Minibinder variants against a Bacillota DUF5655 protein

The target was a DUF5655 domain-containing protein from Bacillota, possibly a single domain of it.

Target sequence: MSERDNKLNIIEQFKILIKSIDKYDRHYYYLDLKNKKKPALIVMQLSHTGNGYINGSYVNTSAYKTTKAGDINIKNLTDAEIIQLIDEAIHNLT

Starting binder sequence: MSKALQKLVQFLYDAVVAGDERAMTSIIADMKDEAEPPDRAFVERLQRLLDAGDFREMERVLRPQLREIRAENN

Predicted structure:
């Protein structure tokens, strides 16, 4: 099972998240927000290489290297780190 | 240039034209993972241009590369 497939399995255990795939075959996971017009983008740009990004706007990023946009690349994170960050984002938004 | 990297060059060009910086970041990270030694300098140049926000230069660099890729695949 590929690194990307492992990450898909982990992220998709969060049934509250809505999945989308773009024309580059990159996977996105959104959280619908009550009283908001736009859903929150939680995980983005997950590609066949296992590169993928948690939106740094919704989590504490101080322990992680971040992109220029402030996002956390998940490729080399453990399963537990990915789960904890997604839990944190959902908690912060709900 | 491998077929995988050629595909990423096409995707990067589309992201640059759209002004999608998050996509550019992601695609260049994938290019670093895919690039074989002869292509690494090219990918590192693209990373430097992205870091500088020089999207016009990225487009200028990518356009002839895409023409070369299309010619090789005929």
């Amino acid at each position: 099972m590929s690194e990307r497939d492992n990450k898909l399995n982990i992220i998709e255990q969060f049934k509250i998240l809505i999945k989308s795939i773009d024309k580059y075959d990159r996977h996105y996971y959104y959280l619908d927000l009550k009283n908001k017009k736009k859903p929150a983008l939680i995980v983005m740009q997950l590609s066949h290489t296992g590169n993928g990004y948690i939106n740094g706007s919704y989590v504490n990023t101080s322990a992680y290297k971040t992109t220029k946009a402030g996002d956390i690349n998940i490729k080399n994170l453990t399963d537990a780190e990915i789960i904890q960050l997604i839990d944190e984002a959902i908690h912060n938004l709900t | 240039m491998s077929k995988a990297l050629q595909k990423l060059v096409q995707f990067l060009y589309d992201a640059v034209v759209a002004g999608d910086e998050r996509a550019m970041t992601s695609i260049i990270a994938d290019m670093k993972d895919e690039a074989e030694p002869p292509d690494r300098a090219f990918v590192e140049r693209l990373q430097r241009l992205l870091d500088a926000g020089d999207f016009r230069e990225m487009e200028r660099v990518l356009r002839p590369q895409l023409r070369e890729i299309r010619a090789e695949n005929n």

All structures and binding effects described here were computed, not measured.

The first variant combined T25S and E34N in the binder's second helix, where Thr25 had rested against target Thr67 and Glu34 had hydrogen-bonded to target His48. Placed in the starting design, the swaps shifted predicted binding sharply for the worse. No reliable bound arrangement emerged. Losing threonine's methyl group or glutamate's reach and charge could have been responsible, and the starting sequence remained the working design.

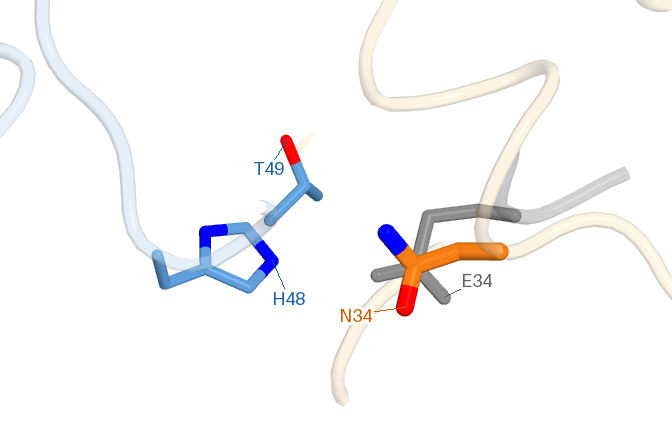
E34N near target His48 and Thr49, with the old side chain gray, the new one orange and target residues blue. Here and below, any dashes link polar atoms that lie close in one sampled model; the text follows the consensus of the predictions, so the two can differ.

S26T changed binder Ser26, which hydrogen-bonded to target Arg26 and Gln45 and nestled against Gln45 and Tyr53. Predicted binding strength was far lower than for the working design, and the binder's placement became uncertain. Threonine keeps the hydroxyl, so its extra methyl probably crowded the site.

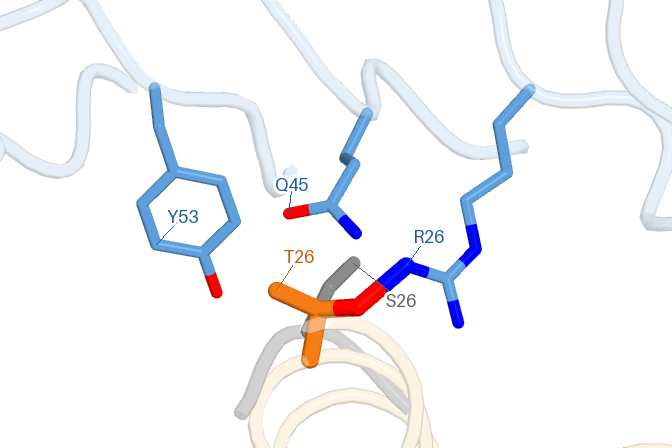
S26T beside target Arg26, Gln45 and Tyr53.

S26E and D30F replaced that serine and binder Asp30, a helical turn away, which formed a salt bridge with target Arg26 and hydrogen bonds to target Ser47, Thr49 and Asn51. The binder was now predicted to bind much less readily, with no dependable fit. Glutamate may have been too large, and phenylalanine could not supply aspartate's polar bonds.

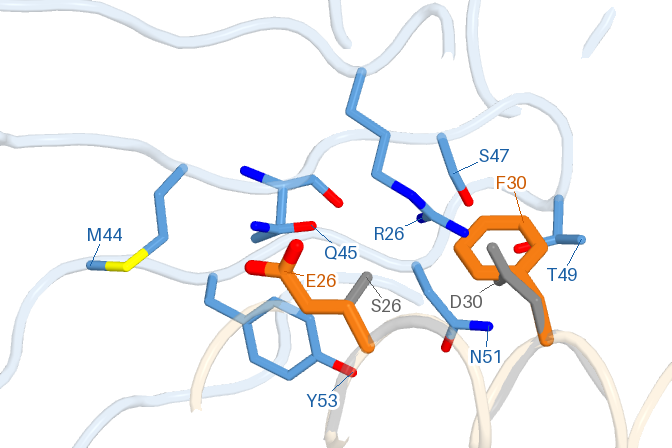
S26E and D30F overlaid on the earlier pose, near target Arg26, Gln45 and Thr49.

F11L, in the first helix, removed the binder's aromatic ring lying against target Tyr24. The variant lost predicted affinity. Leucine still touched the tyrosine, but probably matched its flat face less well.

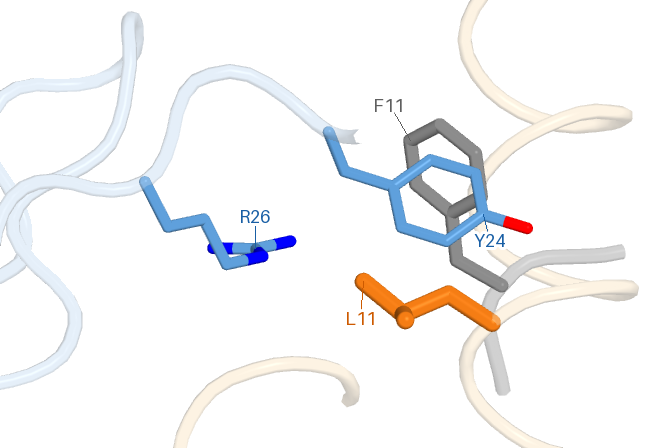
F11L beside target Tyr24 and Arg26.

R22K came with D51L. Binder Arg22 had lain against target Met44 and Ala69 and formed a salt bridge with Asp71, while binder Asp51 only grazed target Lys68. With both introduced, the modelled complex was much weaker. The new lysine kept the salt bridge and alanine contact but lost the methionine, and the leucine remained peripheral. Arginine's broad tip may have mattered for packing, though neither swap was tested alone.

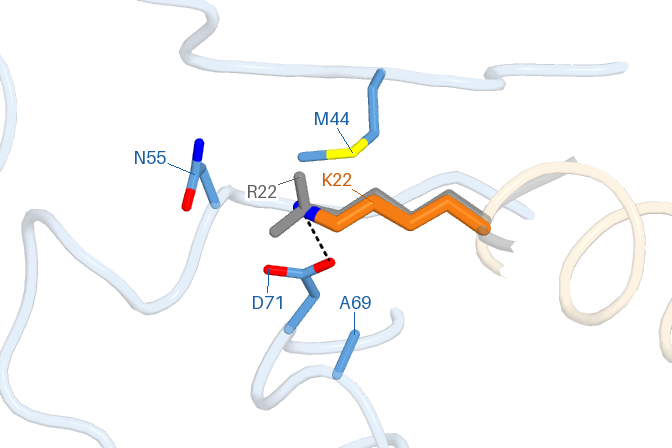
R22K among target Met44, Asn55, Ala69 and Asp71.

D14K reversed the charge of binder Asp14, which leaned on target Tyr24. The computed verdict was a loss. Lysine maintained that contact, so the contacts alone did not explain the result.

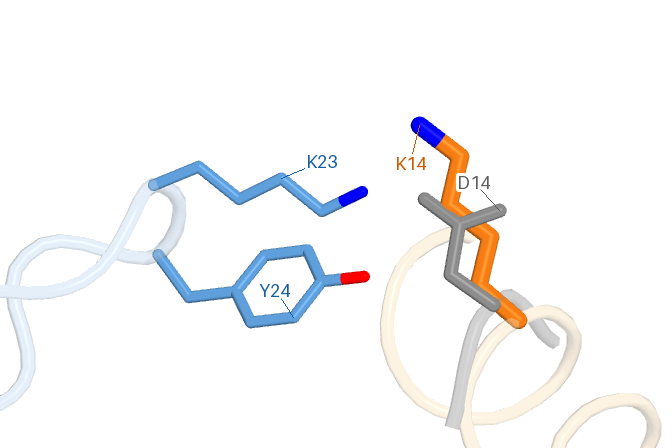
D14K beside target Lys23 and Tyr24.

D14W and A15F put aromatic rings at that same Tyr24 contact and at binder Ala15, which had no lasting contact with the target. In the working design, they moved predicted binding strongly in the unfavorable direction. The binder could not be placed reliably, perhaps because of the added bulk.

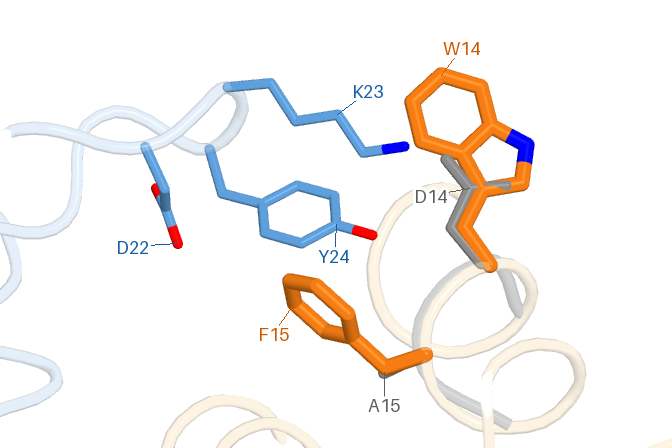
D14W and A15F overlaid on the earlier pose, near target Asp22, Lys23 and Tyr24.

I27V shortened binder Ile27, a second-helix residue that just brushed target Arg26. Modelled binding strength was higher than for the working design. Valine's contact was equally marginal, leaving no clear explanation, although a smaller side chain might have let its neighbors settle differently. This variant became the working design.

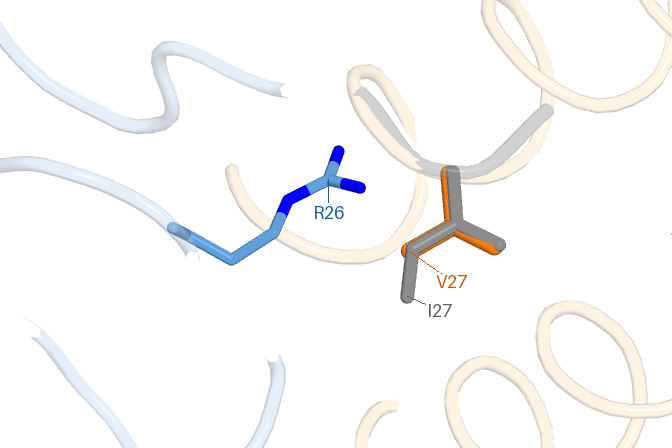
I27V beside target Arg26.

S26K and D30H replaced the binder's serine and aspartate that both engaged target Arg26. The binder was expected to bind far less readily, and no convincing complex appeared. A likely cause was placing a long, positive side chain near that arginine while removing its negative partner.

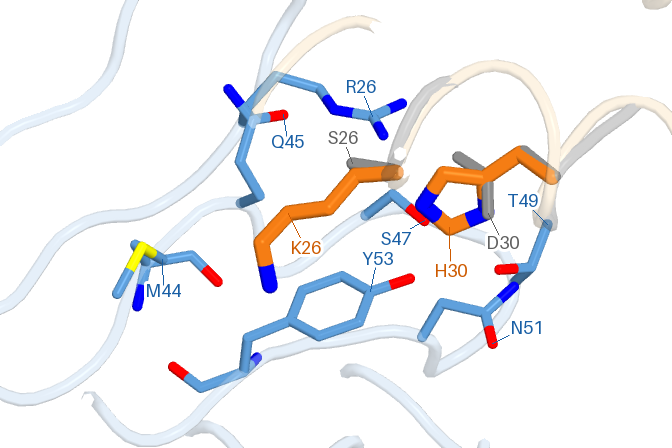
S26K and D30H overlaid on the earlier pose, near target Arg26, Gln45 and Thr49.

D30L and D51N altered binder Asp30, with its polar network around target Arg26, and binder Asp51, which now made a backbone hydrogen bond to target Lys68. The variant suffered a large loss of predicted affinity and had no well-defined placement. Asparagine can make the same backbone bond, so suspicion fell mainly on the nonpolar leucine.

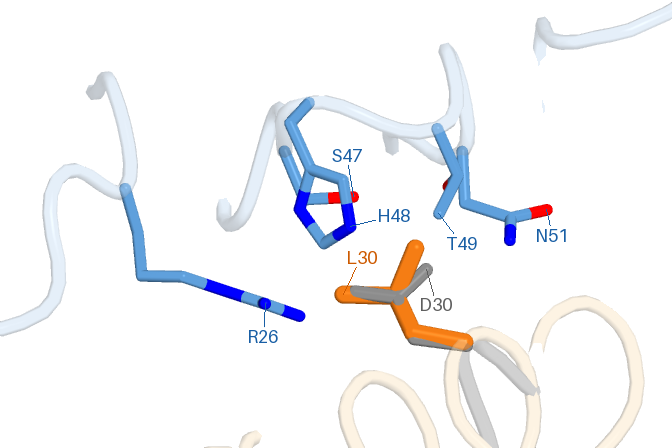
D30L overlaid on the earlier pose, near target Arg26, Ser47, Thr49 and Asn51.

S26Y and D51H put rings in place of the binder's serine beside target Gln45 and its aspartate beside target Lys68. Once they were introduced, the computed complex was far weaker. The new tyrosine touched target Met44, Gln45 and Tyr53 and hydrogen-bonded to Thr67 and Asp71, and binder Glu34 gained packing against target His48. However, serine's hydrogen bonds were gone, the new histidine made no lasting contact, and binder Asp14 stopped packing against target Tyr24. The bulky tyrosine may have gained its contacts by displacing the binder.

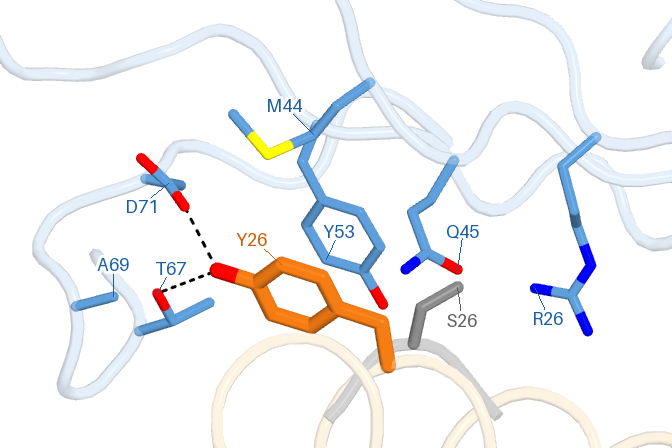
S26Y among target Met44, Gln45, Tyr53, Thr67 and Asp71.

R22D, S26E and E34Q changed the binder's partners for target Asp71, Gln45 and His48, respectively. The prediction was a heavy loss, with no trustworthy bound structure. Aspartate at binder position 22 plausibly turned a salt bridge into repulsion, though the other swaps could also have contributed.

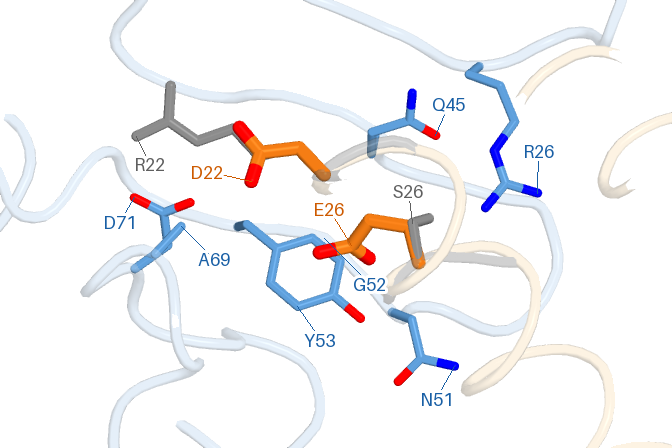
R22D and S26E overlaid on the earlier pose, near target Arg26, Gln45 and Asp71.

F11D, D14N and D33E spanned two helices. In the working design, binder Phe11 touched target Tyr24 and Arg26, and binder Asp14 both packed against and hydrogen-bonded to Tyr24. Binder Asp33 hydrogen-bonded to target Asn51 and formed a salt bridge with Lys75. Together the swaps shifted computed binding very unfavorably. Binder Asp11 touched only the tyrosine, Asn14 kept only the hydrogen bond, and Glu33 lay against target Thr49 and Lys75 without the former polar bonds. Keeping the charge at position 33 apparently did not preserve the geometry.

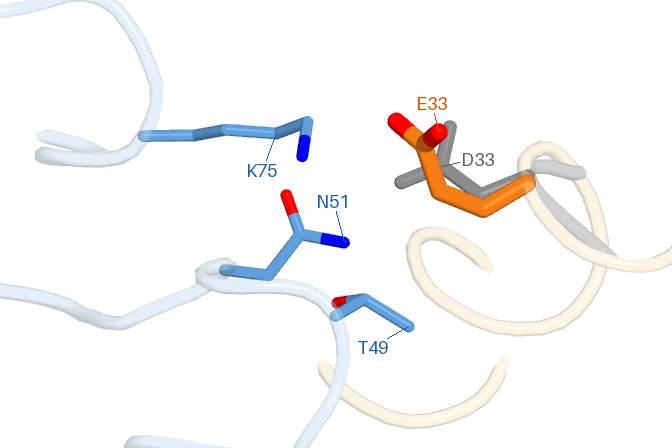
D33E beside target Thr49, Asn51 and Lys75.

D30I, E34A and D51M made nonpolar the binder's acidic residues that contacted target Arg26, His48 and Lys68, respectively. Predicted binding strength fell far below the working design's, and the binding mode was unresolved. These polar, partly basic target surfaces probably needed polar partners.

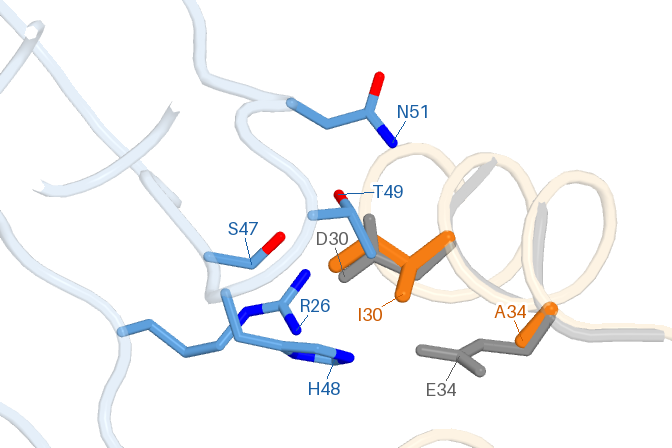
D30I and E34A overlaid on the earlier pose, near target Arg26, His48 and Thr49.

S26Y, D30H and D33T ran along the face of the binder's second helix that bonded to target Arg26, Gln45, Asn51 and Lys75. The binder was modelled as binding much less readily and found no clear position. Added bulk and the removal of salt bridges were both plausible causes.

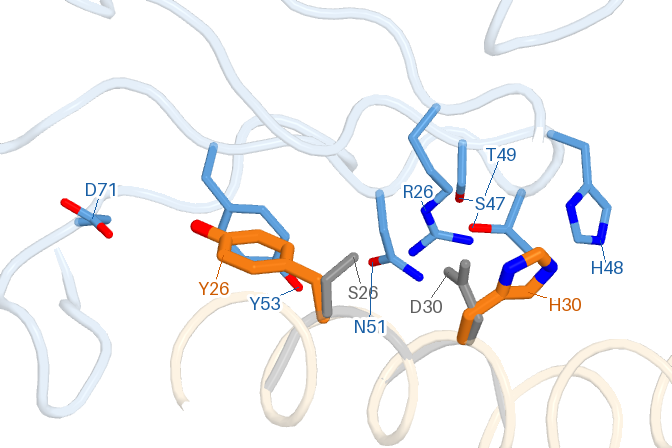
S26Y and D30H overlaid on the earlier pose, near target Arg26, Thr49 and Tyr53.

D14Y and D33G replaced the binder's aspartate at target Tyr24 and the one at target Asn51 and Lys75. The variant's predicted affinity dropped steeply, and its placement was unreliable. Glycine removed a charged side chain and may have loosened the helix, while tyrosine may have fitted poorly.

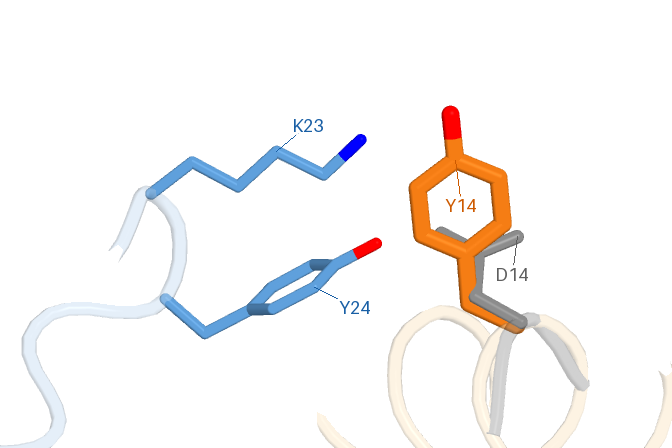
D14Y overlaid on the earlier pose, near target Lys23 and Tyr24.

F11Q and L50F changed binder Phe11, which lay against target Tyr24 and Arg26, and third-helix Leu50, which scarcely reached target Lys68. With these introduced, the predicted complex was tighter. Glutamine kept the tyrosine contact and hydrogen-bonded to the arginine, while phenylalanine packed against the lysine and made a backbone hydrogen bond to it. Binder Thr25 also reached target Tyr53, and binder Ser26 bonded to the backbone of target Gln45. Glutamine offered a polar bond that leucine had lacked at position 11, but the larger ring surface at position 50 could equally have helped. Both swaps joined I27V in the working design.

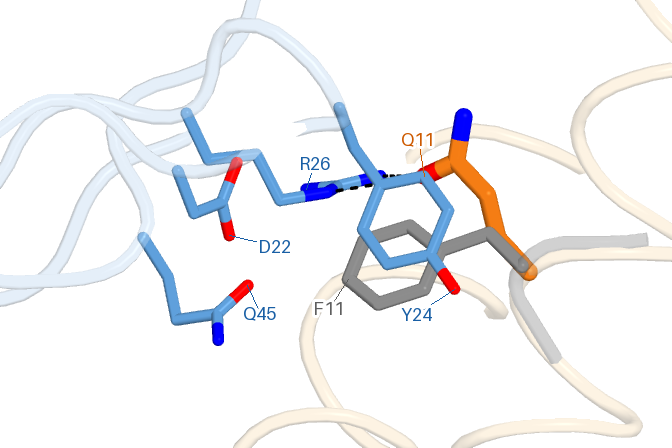
F11Q among target Asp22, Tyr24, Arg26 and Gln45.

A4M, S26A and P64A came together. Binder Ala4 and fourth-helix Pro64 had no persistent target contacts, whereas binder Ser26 hydrogen-bonded to target Arg26 and Gln45. The computed verdict was a gain, and all three were kept. Binder Met4 reached target His48, and Ala64 stayed off the interface. Binder Ala26 still fitted against target Gln45 and Tyr53 without the hydrogen bonds, although binder Thr25 lost its Tyr53 contact. Small size therefore seemed more important than the hydroxyl at position 26. Methionine's packing or alanine's preference for helices could have explained the gain, but no swap was isolated.

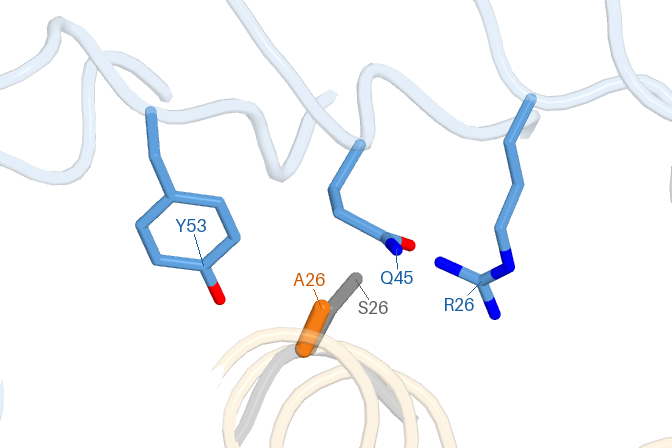
S26A beside target Arg26, Gln45 and Tyr53.

The best design overall carried A4M, F11Q, S26A, I27V, L50F and P64A. Its predicted binding was far better than the starting design's, and its interface was modelled with confidence.

Final binder sequence: MSKMLQKLVQQLYDAVVAGDERAMTAVIADMKDEAEPPDRAFVERLQRLFDAGDFREMERVLRAQLREIRAENN

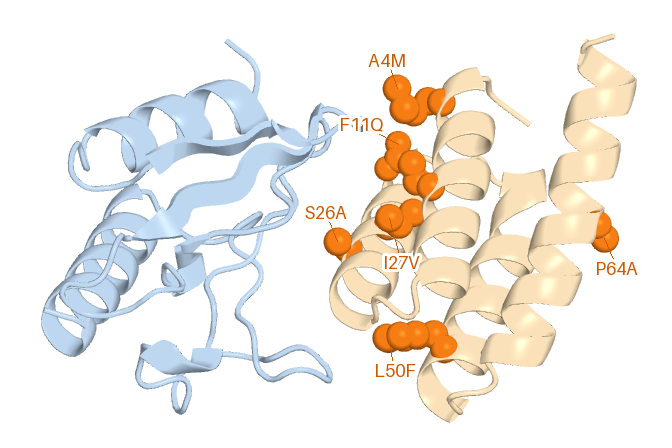
The final complex, with the target pale blue, the binder pale orange and side chains that differ from the start as orange spheres.

The predictions favored a largely polar second helix facing the target's loops and its Arg26. Binder Asp30 served target Arg26, Ser47, Thr49 and Asn51, and every variant replacing it fared far worse, although it was never changed alone. Around it, the favored binder had Arg22 at target Met44 and Asp71, Thr25 at target Thr67, Asp33 at target Asn51 and Lys75, and Glu34 at target His48. Binder position 26 suited a small residue, alanine or serine, and position 27 did better with valine than isoleucine. On the flanks, the predictions favored binder Gln11 and Asp14 at target Tyr24, with hydrophobic Met4 at target His48 and Phe50 at target Lys68, though the glutamine, methionine and phenylalanine arrived only in combinations. They argued against anything larger than serine at binder position 26, leucine at 11, lysine or large rings at 14, and combinations that stripped the second helix of its charged side chains.